# Side chains at the interface of a ParE minibinder

The target was the plasmid stabilization system protein ParE from Balneolaceae, a member of a family of bacterial toxins. The binding site stretched from a group of helices across strands and their neighbouring loops.

Target sequence: MKVFLSPLSEYKLSKLLIYIEQEWGRKSKERFLKKLKLKFAQISRHPESNPSTEDFEDIFWCVITPQSSFYYQILEEENEIEVITITDNRQDPDQIIKEIRFHFNK

Starting minibinder, 91 residues: MRTFYLNDKDPEILKAVETFALSNGLPASIKGNRLRFSVTNSKADLYALWKLQVLFARLALGYPDDDPEIDEELFEFYMSPEGLRKFERFQ

Co-folded model of the target and the binder:
């Protein structure tokens, strides 16, 4: 399946990569990207290989690093996977729920 | 505390992941083909959660993750007191 980022995810990822490089250096950014690409390859071949959330049916949660993760959905008719948002693993669950609900226009 | 569900048809894989979760202090149970587990935002729980996802991918899918030493390096790098503070401000 093709993996693509929502506009929110693109924005958050871009800011995160700039932040990591500025605060932690280019090698740290490269290690993060390598891990992210491995996770995208994993879900591309095995879309249901990560835990789903209790709060939403058919929303999956993939950990990239101990501090960062992304939430995604499977668009079965399009044969695609959409990354809905990228989050801090310690972020307020209510804020994550709001971001996911907003994505679904509700 | 956050609750998650992990599904698999192979009961031995689900049992291995459940055993890992319980050994690391994560509440976990299996019903049918579904593992339910819960995670706080503590450093220990976040580490266990990360390893749980790596374990499941390895057992169920045959995916090797990166070198375990590199994964541990990433953990310590991002979970330092300074890293936690900086990363939280990103959000």
């Amino acid at each position: 399946m093709k993996v693509f980022l929502s506009p929110l995810s693109e924005y958050k990822l871009s800011k995160l990569l700039i932040y990591i490089e500025q605060e932690w250096g280019r090698k740290s950014k490269e290690r993060f990207l390598k891990k992210l690409k491995l996770k995208f390859a994993q879900i591309s071949r095995h879309p249901e290989s990560n835990p789903s959330t209790e709060d939403f049916e058919d929303i999956f949660w993939c950990v990239i690093t101990p501090q960062s993760s992304f939430y995604y959905q499977i668009l079965e008719e399009e044969n695609e996977i959409e990354v809905i948002t990228i989050t801090d693993n310690r972020q307020d669950p209510d804020q994550i729920i709001k971001e996911i609900r907003f994505h679904f226009n509700k | 505390m956050r609750t998650f569900y992990l599904n698999d048809k192979d009961p031995e894989i689900l049992k291995a992941v459940e055993t890992f979760a319980l050994s690391n202090g994560l509440p976990a149970s299996i019903k049918g083909n579904r593992l339910r587990f819960s995670v706080t935002n503590s450093k220990a729980d976040l580490y266990a959660l990360w390893k749980l996802q790596v374990l499941f991918a390895r057992l169920a899918l045959g995916y090797p993750d990166d070198d375990p030493e590199i994964d541990e390096e990433l953990f310590e790098f991002y979970m330092s007191p300074e890293g936690l503070r900086k990363f939280e401000r990103f959000q």

All the structures and binding effects described here were computed by a model, and none was measured in a laboratory.

In the starting design, the binder's first strand paired with the backbone of target S52 and E54. Its second helix lay against target W61 and V63, while its third and fourth helices reached target Y19, W24, Q67 and R90. Each variant was made from the best design so far, and its mutations were carried forward only if it ranked higher.

1. The first design combined T3->Y and A57->I. Binder T3, in the first strand, packed against target E54 and shared a backbone hydrogen bond with it, while A57, in the second helix, grazed target Q42. Relative to the start, predicted affinity was lowered. The model could not place the binder reliably. Either larger side chain may have crowded the interface, but their effects could not be separated.

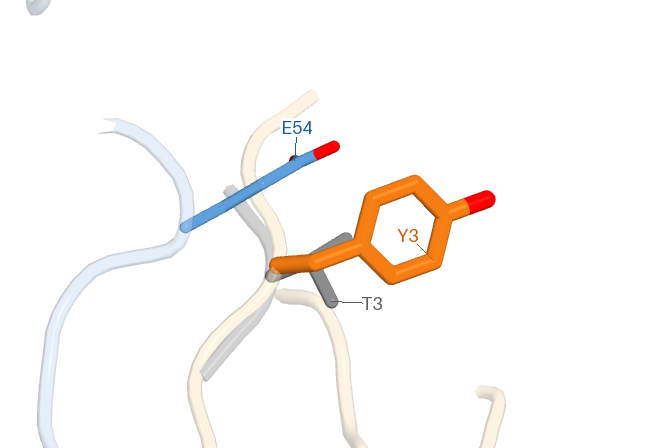
T3->Y beside target E54, with the old side chain in gray, the new one in orange and the target's residues in blue. The close-ups each come from a single predicted structure, whose polar contacts are dashed; the description keeps to bonds found in a majority of the models.

2. Y5->E changed a first-strand tyrosine that paired with the backbone of target S52, and both packed against and hydrogen-bonded to target E54. The binder was predicted to bind less readily. No dependable pose emerged, though replacing the ring with a negative charge next to target E54 plausibly traded attraction for repulsion.

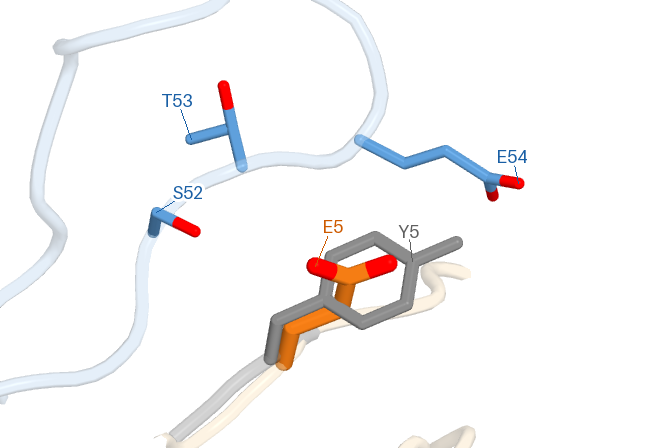
Y5->E with target S52, T53 and E54.

3. Y63->D altered a loop residue that brushed target Q42, R45 and H46, and D71->W replaced a third-helix aspartate salt-bridged to target K35. Predicted affinity after the pair: about the same. D63 formed a salt bridge with target R45, and W71 rested on target K35 and T65. Gains and losses may have cancelled, and neither mutation was kept.

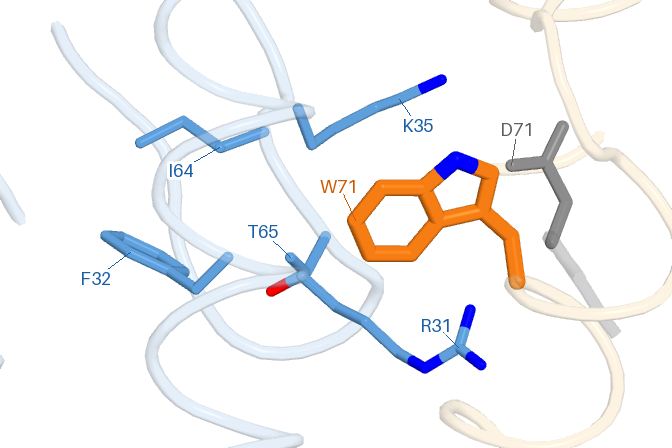
D71->W among target R31, F32, K35, I64 and T65.

4. Consider N41->Q, G83->Y and Q91->H together. Binder loop residue N41 leaned on target R90, G83 in the fourth helix skimmed target W24, and the binder's terminal Q91 lightly touched target residues including K12 and D88. Computed affinity fell below that of the start. With the pose uncertain, the contacts could not explain the loss.

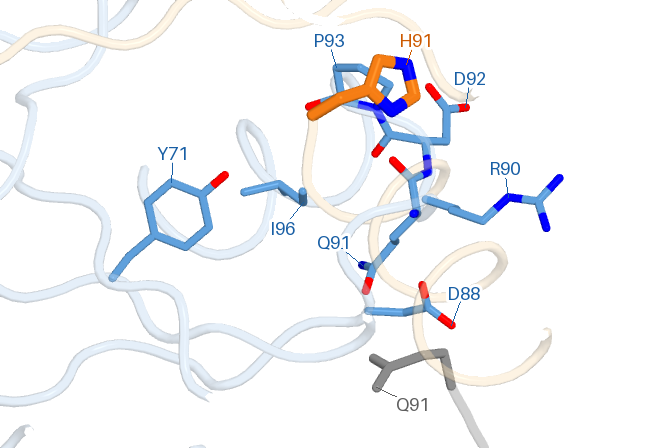
Binder Q91->H, with the variant laid onto the earlier design's pose, near target Y71, D88, R90, Q91, D92, P93 and I96.

5. This design carried Q53->G, A57->Y and K86->F. In the second helix, Q53 hydrogen-bonded to the backbone of target W61 and V63, and A57 just reached target Q42. In the fourth, K86 contacted target Y19 and formed a salt bridge with target E23. The binder was expected to bind far less readily, and it had no reliable pose. Removing polar anchors in separate regions could account for this, though no single mutation could be blamed.

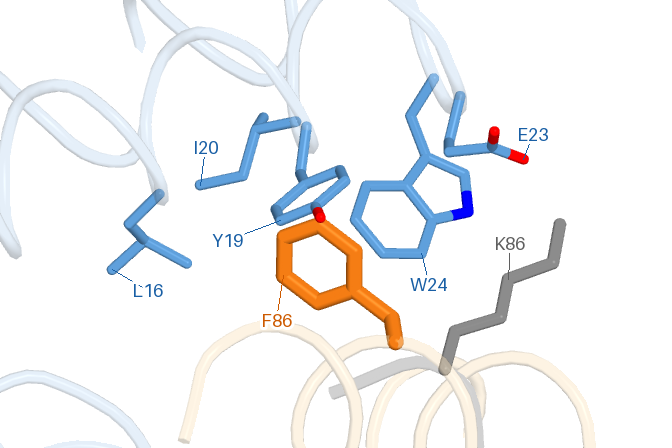
K86->F with target L16, Y19, I20, E23 and W24.

6. Q53->V changed only that glutamine, which packed against target P51 and V63 besides making its hydrogen bonds. Modelled affinity after the mutation: reduced. The binder's placement was uncertain, but valine's short, nonpolar side chain cannot hydrogen-bond, suggesting that the target backbone here favored glutamine's reach and amide group.

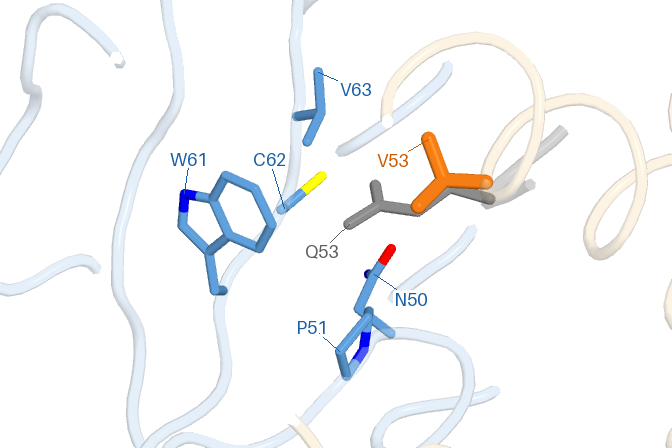
Q53->V with target N50, P51, W61, C62 and V63.

7. Next came L6->I, at a first-strand leucine lying against target N50 and P51. Relative to the start, predicted affinity was essentially neither raised nor lowered. Isoleucine kept only the P51 contact, so a similar hydrophobic shape seemed sufficient.

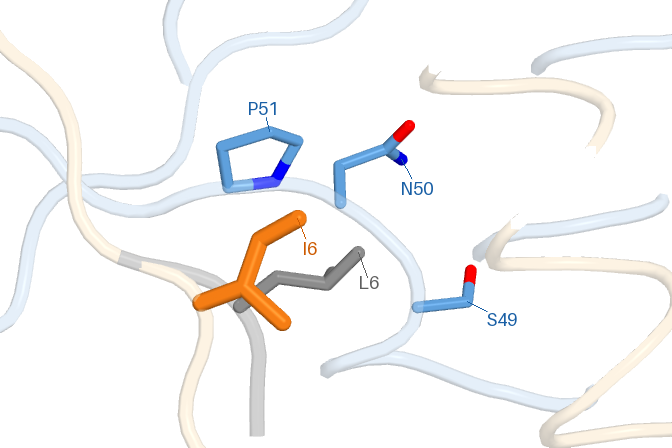
L6->I beside target S49, N50 and P51.

8. L61->S replaced a second-helix leucine that rested on target Q42, H46 and S49. The binder was predicted to bind much as before. Serine only grazed target H46, while binder Y78 picked up contacts with target D88 and R90. The leucine's packing was perhaps dispensable, or its loss was offset elsewhere.

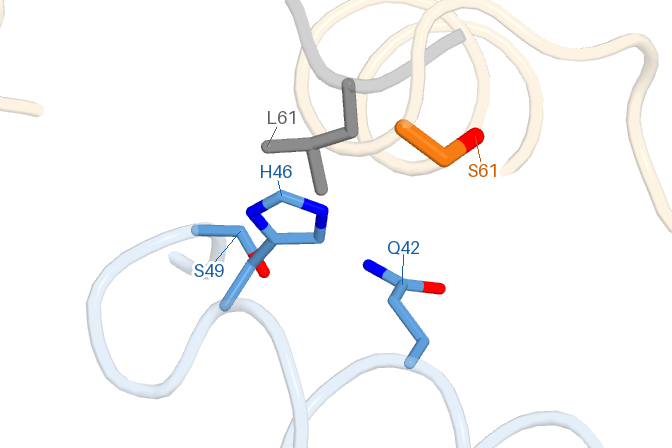
L61->S with target Q42, H46 and S49.

9. F90->Y added a hydroxyl to a fourth-helix ring that sat against target K12, K15 and L16. Expected affinity after the mutation: roughly unchanged. Tyrosine contacted target K15 and Y19, suggesting that this surface accepted either ring. The start remained the best design so far.

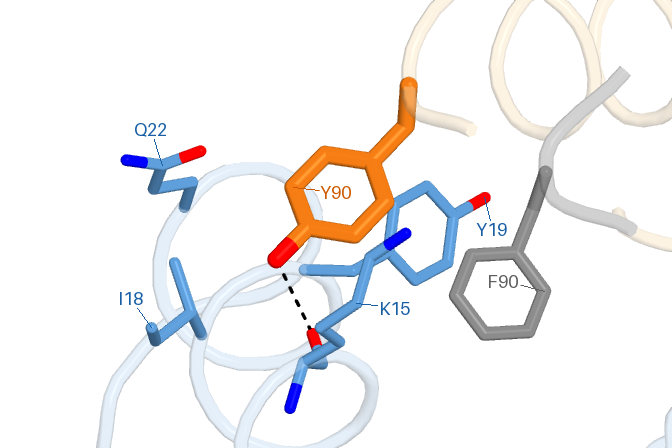
F90->Y, with the old binder laid onto the new pose, near target K15, I18, Y19 and Q22.

10. Consider Y78->M with F90->L. Third-helix Y78 met target Q67 through packing and a backbone hydrogen bond, and F90 lay on target K12, K15 and L16. Predicted affinity was raised, and both mutations were carried forward. M78 still packed against Q67, but its backbone now bonded to target R90, while L90 touched target K15, L16 and Y19. Flexible methionine may have settled in more easily than tyrosine, although neither mutation was tested alone.

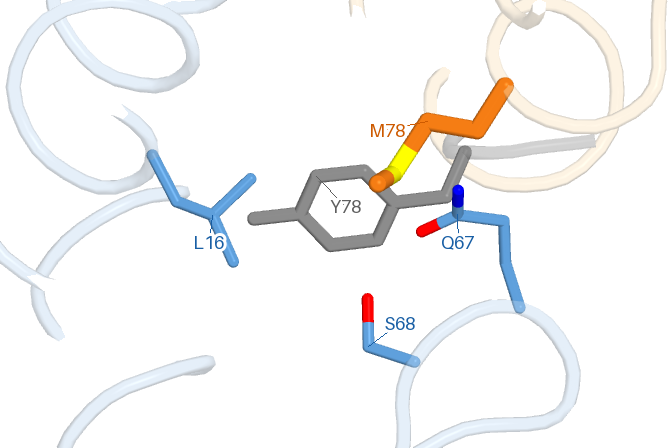
Y78->M, with the old binder laid onto the new pose, near target L16, Q67 and S68.

11. F56->H exchanged a second-helix ring that leaned on target S49. The binder was modelled as binding more readily, making this the best design so far. Histidine hydrogen-bonded to the backbone of S49, so a polar ring probably suited this target loop better than a purely hydrophobic one.

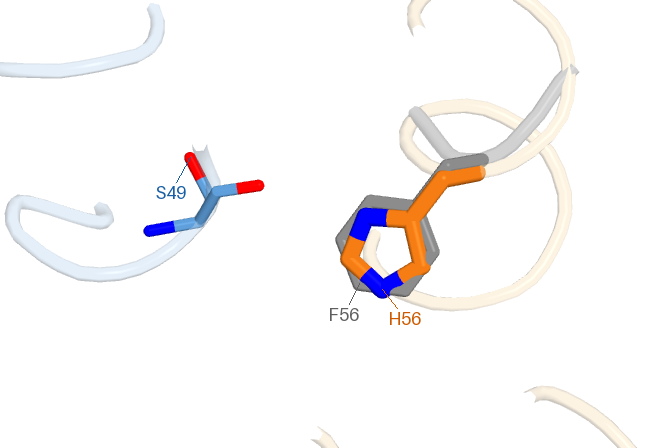
F56->H beside target S49.

12. Y47->M, L74->M and M79->W came together. Second-helix Y47 touched target P66; in the third helix, L74 touched target W24, and M79 met target P66, Q67 and R90. Predicted affinity after these mutations: little changed, so none was kept. M47 retained target P66, M74 added target I20, and W79 packed only against target R90. The contacts seemed to have been redistributed without net benefit.

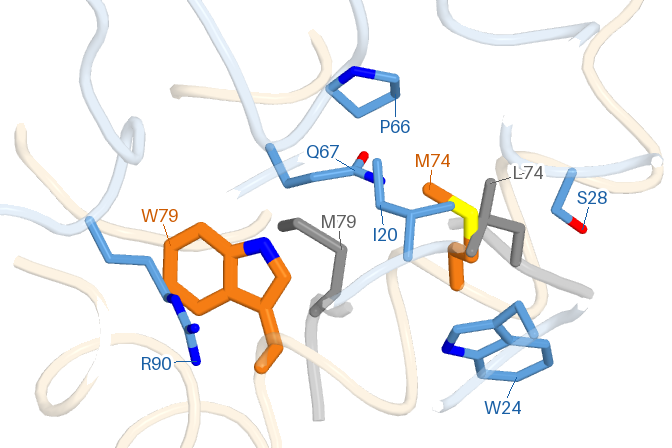
L74->M and M79->W with target I20, W24, S28, P66, Q67 and R90.

13. Take D66->P, F77->K and L90->F. Binder loop residue D66 had no consistent partner by this stage, third-helix F77 lay against target Y19, E23 and W24, and L90 contacted target K15 and Y19. Relative to the best design so far, computed affinity rose, and all three were kept. Binder P66 brushed target K34, K77 stayed on target W24, and the restored F90 met target I18 and Y19, though binder H56 lost its hydrogen bond. Proline may have stiffened the loop, and lysine may have suited the nearby acidic target E23, but the credit could not be divided.

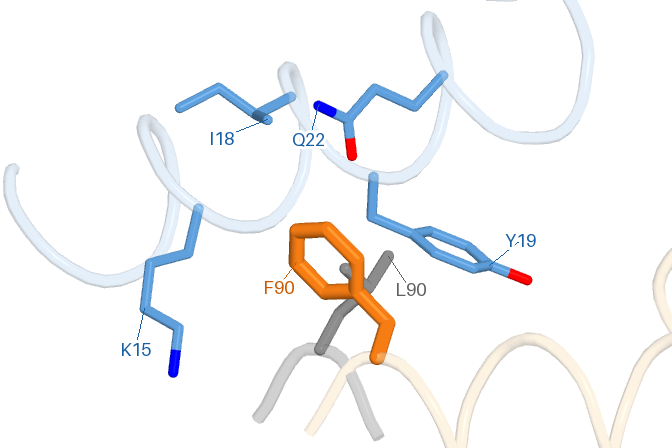
L90->F, with the old binder laid onto the new pose, near target K15, I18, Y19 and Q22.

14. R2->M replaced a first-strand arginine that hydrogen-bonded to the backbone of target N89 and rested on target P93. The binder was predicted to bind more readily, and the mutation stayed. Methionine gave up the hydrogen bond but packed against target Y71 as well as P93. Those rings apparently preferred an uncharged, hydrophobic neighbour.

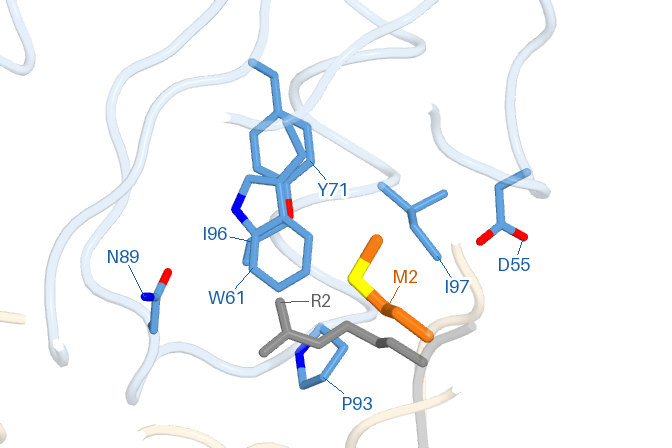
R2->M among target D55, W61, Y71, N89, P93, I96 and I97.

15. L49->A shortened a second-helix side chain that contacted target W61 and V63. Modelled affinity after the mutation: improved, and it was carried forward. Alanine kept only the W61 contact, but binder Q53 regained a hydrogen bond to the backbone of target W61 and added packing against target C62. The smaller residue may have let the glutamine, one helical turn away, sit more snugly.

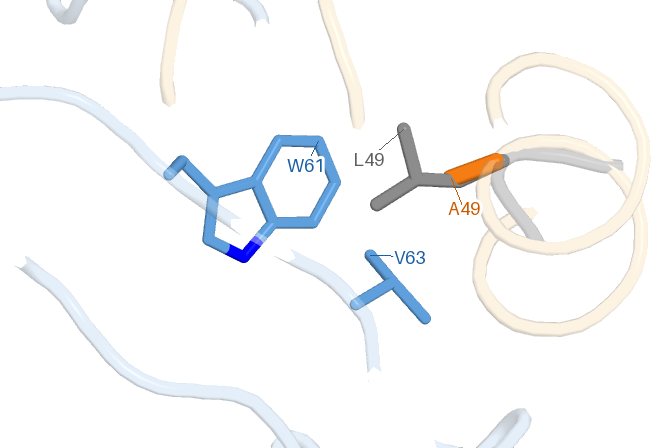
L49->A beside target W61 and V63.

16. Consider F87->L, at a fourth-helix ring nestled against target D88, R90 and Q91. Relative to the best design so far, predicted affinity was lowered, so phenylalanine stayed. Leucine touched target Y19, D88 and R90 but no longer target Q91. A broad, flat ring probably covered this surface better.

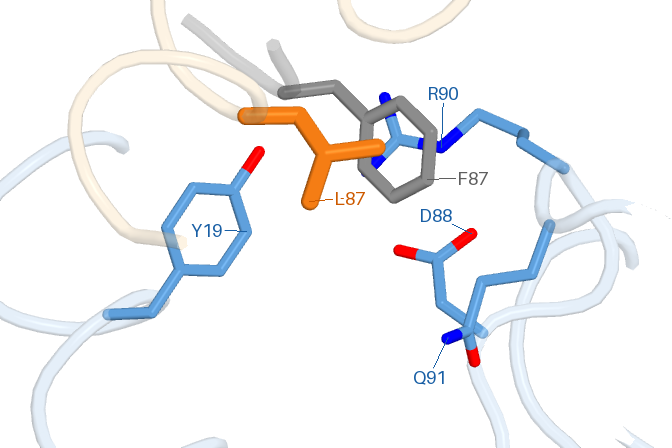
F87->L with target Y19, D88, R90 and Q91.

The best design overall was design 15, which ranked far above the start and had a confidently predicted interface. It carried R2->M, L49->A, F56->H, D66->P, F77->K and Y78->M, with position 90 back at phenylalanine. Its H56 again hydrogen-bonded to the backbone of target S49.

Final sequence: MMTFYLNDKDPEILKAVETFALSNGLPASIKGNRLRFSVTNSKADLYAAWKLQVLHARLALGYPDPDPEIDEELFEKMMSPEGLRKFERFQ

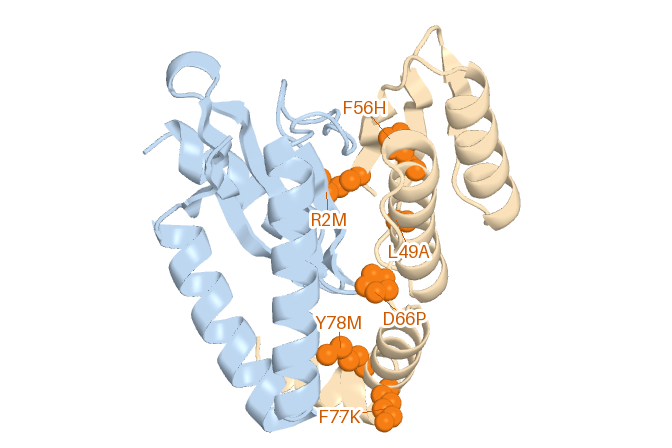
The final complex, with the target in pale blue, the binder in pale orange and the side chains that differ from the start as orange spheres.

Against this target, the predictions favored polar partners for exposed backbone: a first strand paired with target S52 and E54, glutamine at binder position 53 for target W61 and V63, and histidine at 56 for target S49. Around these, they favored hydrophobic side chains sized to their surroundings, with methionine at 2 against target Y71 and P93, tyrosine at 5, a small alanine at 49, and phenylalanine at 87 over target D88 and R90. Binder P66, K77 and M78 were favored only as parts of combinations, while positions 6, 61 and 90 tolerated the substitutions tried.

The changes to avoid, according to the predictions, were an acid at binder position 5 facing target E54, loss of the amide at 53, and trading the ring at 87 for leucine. Bulky residues at 57 also deserved caution, though they were only tried alongside other mutations.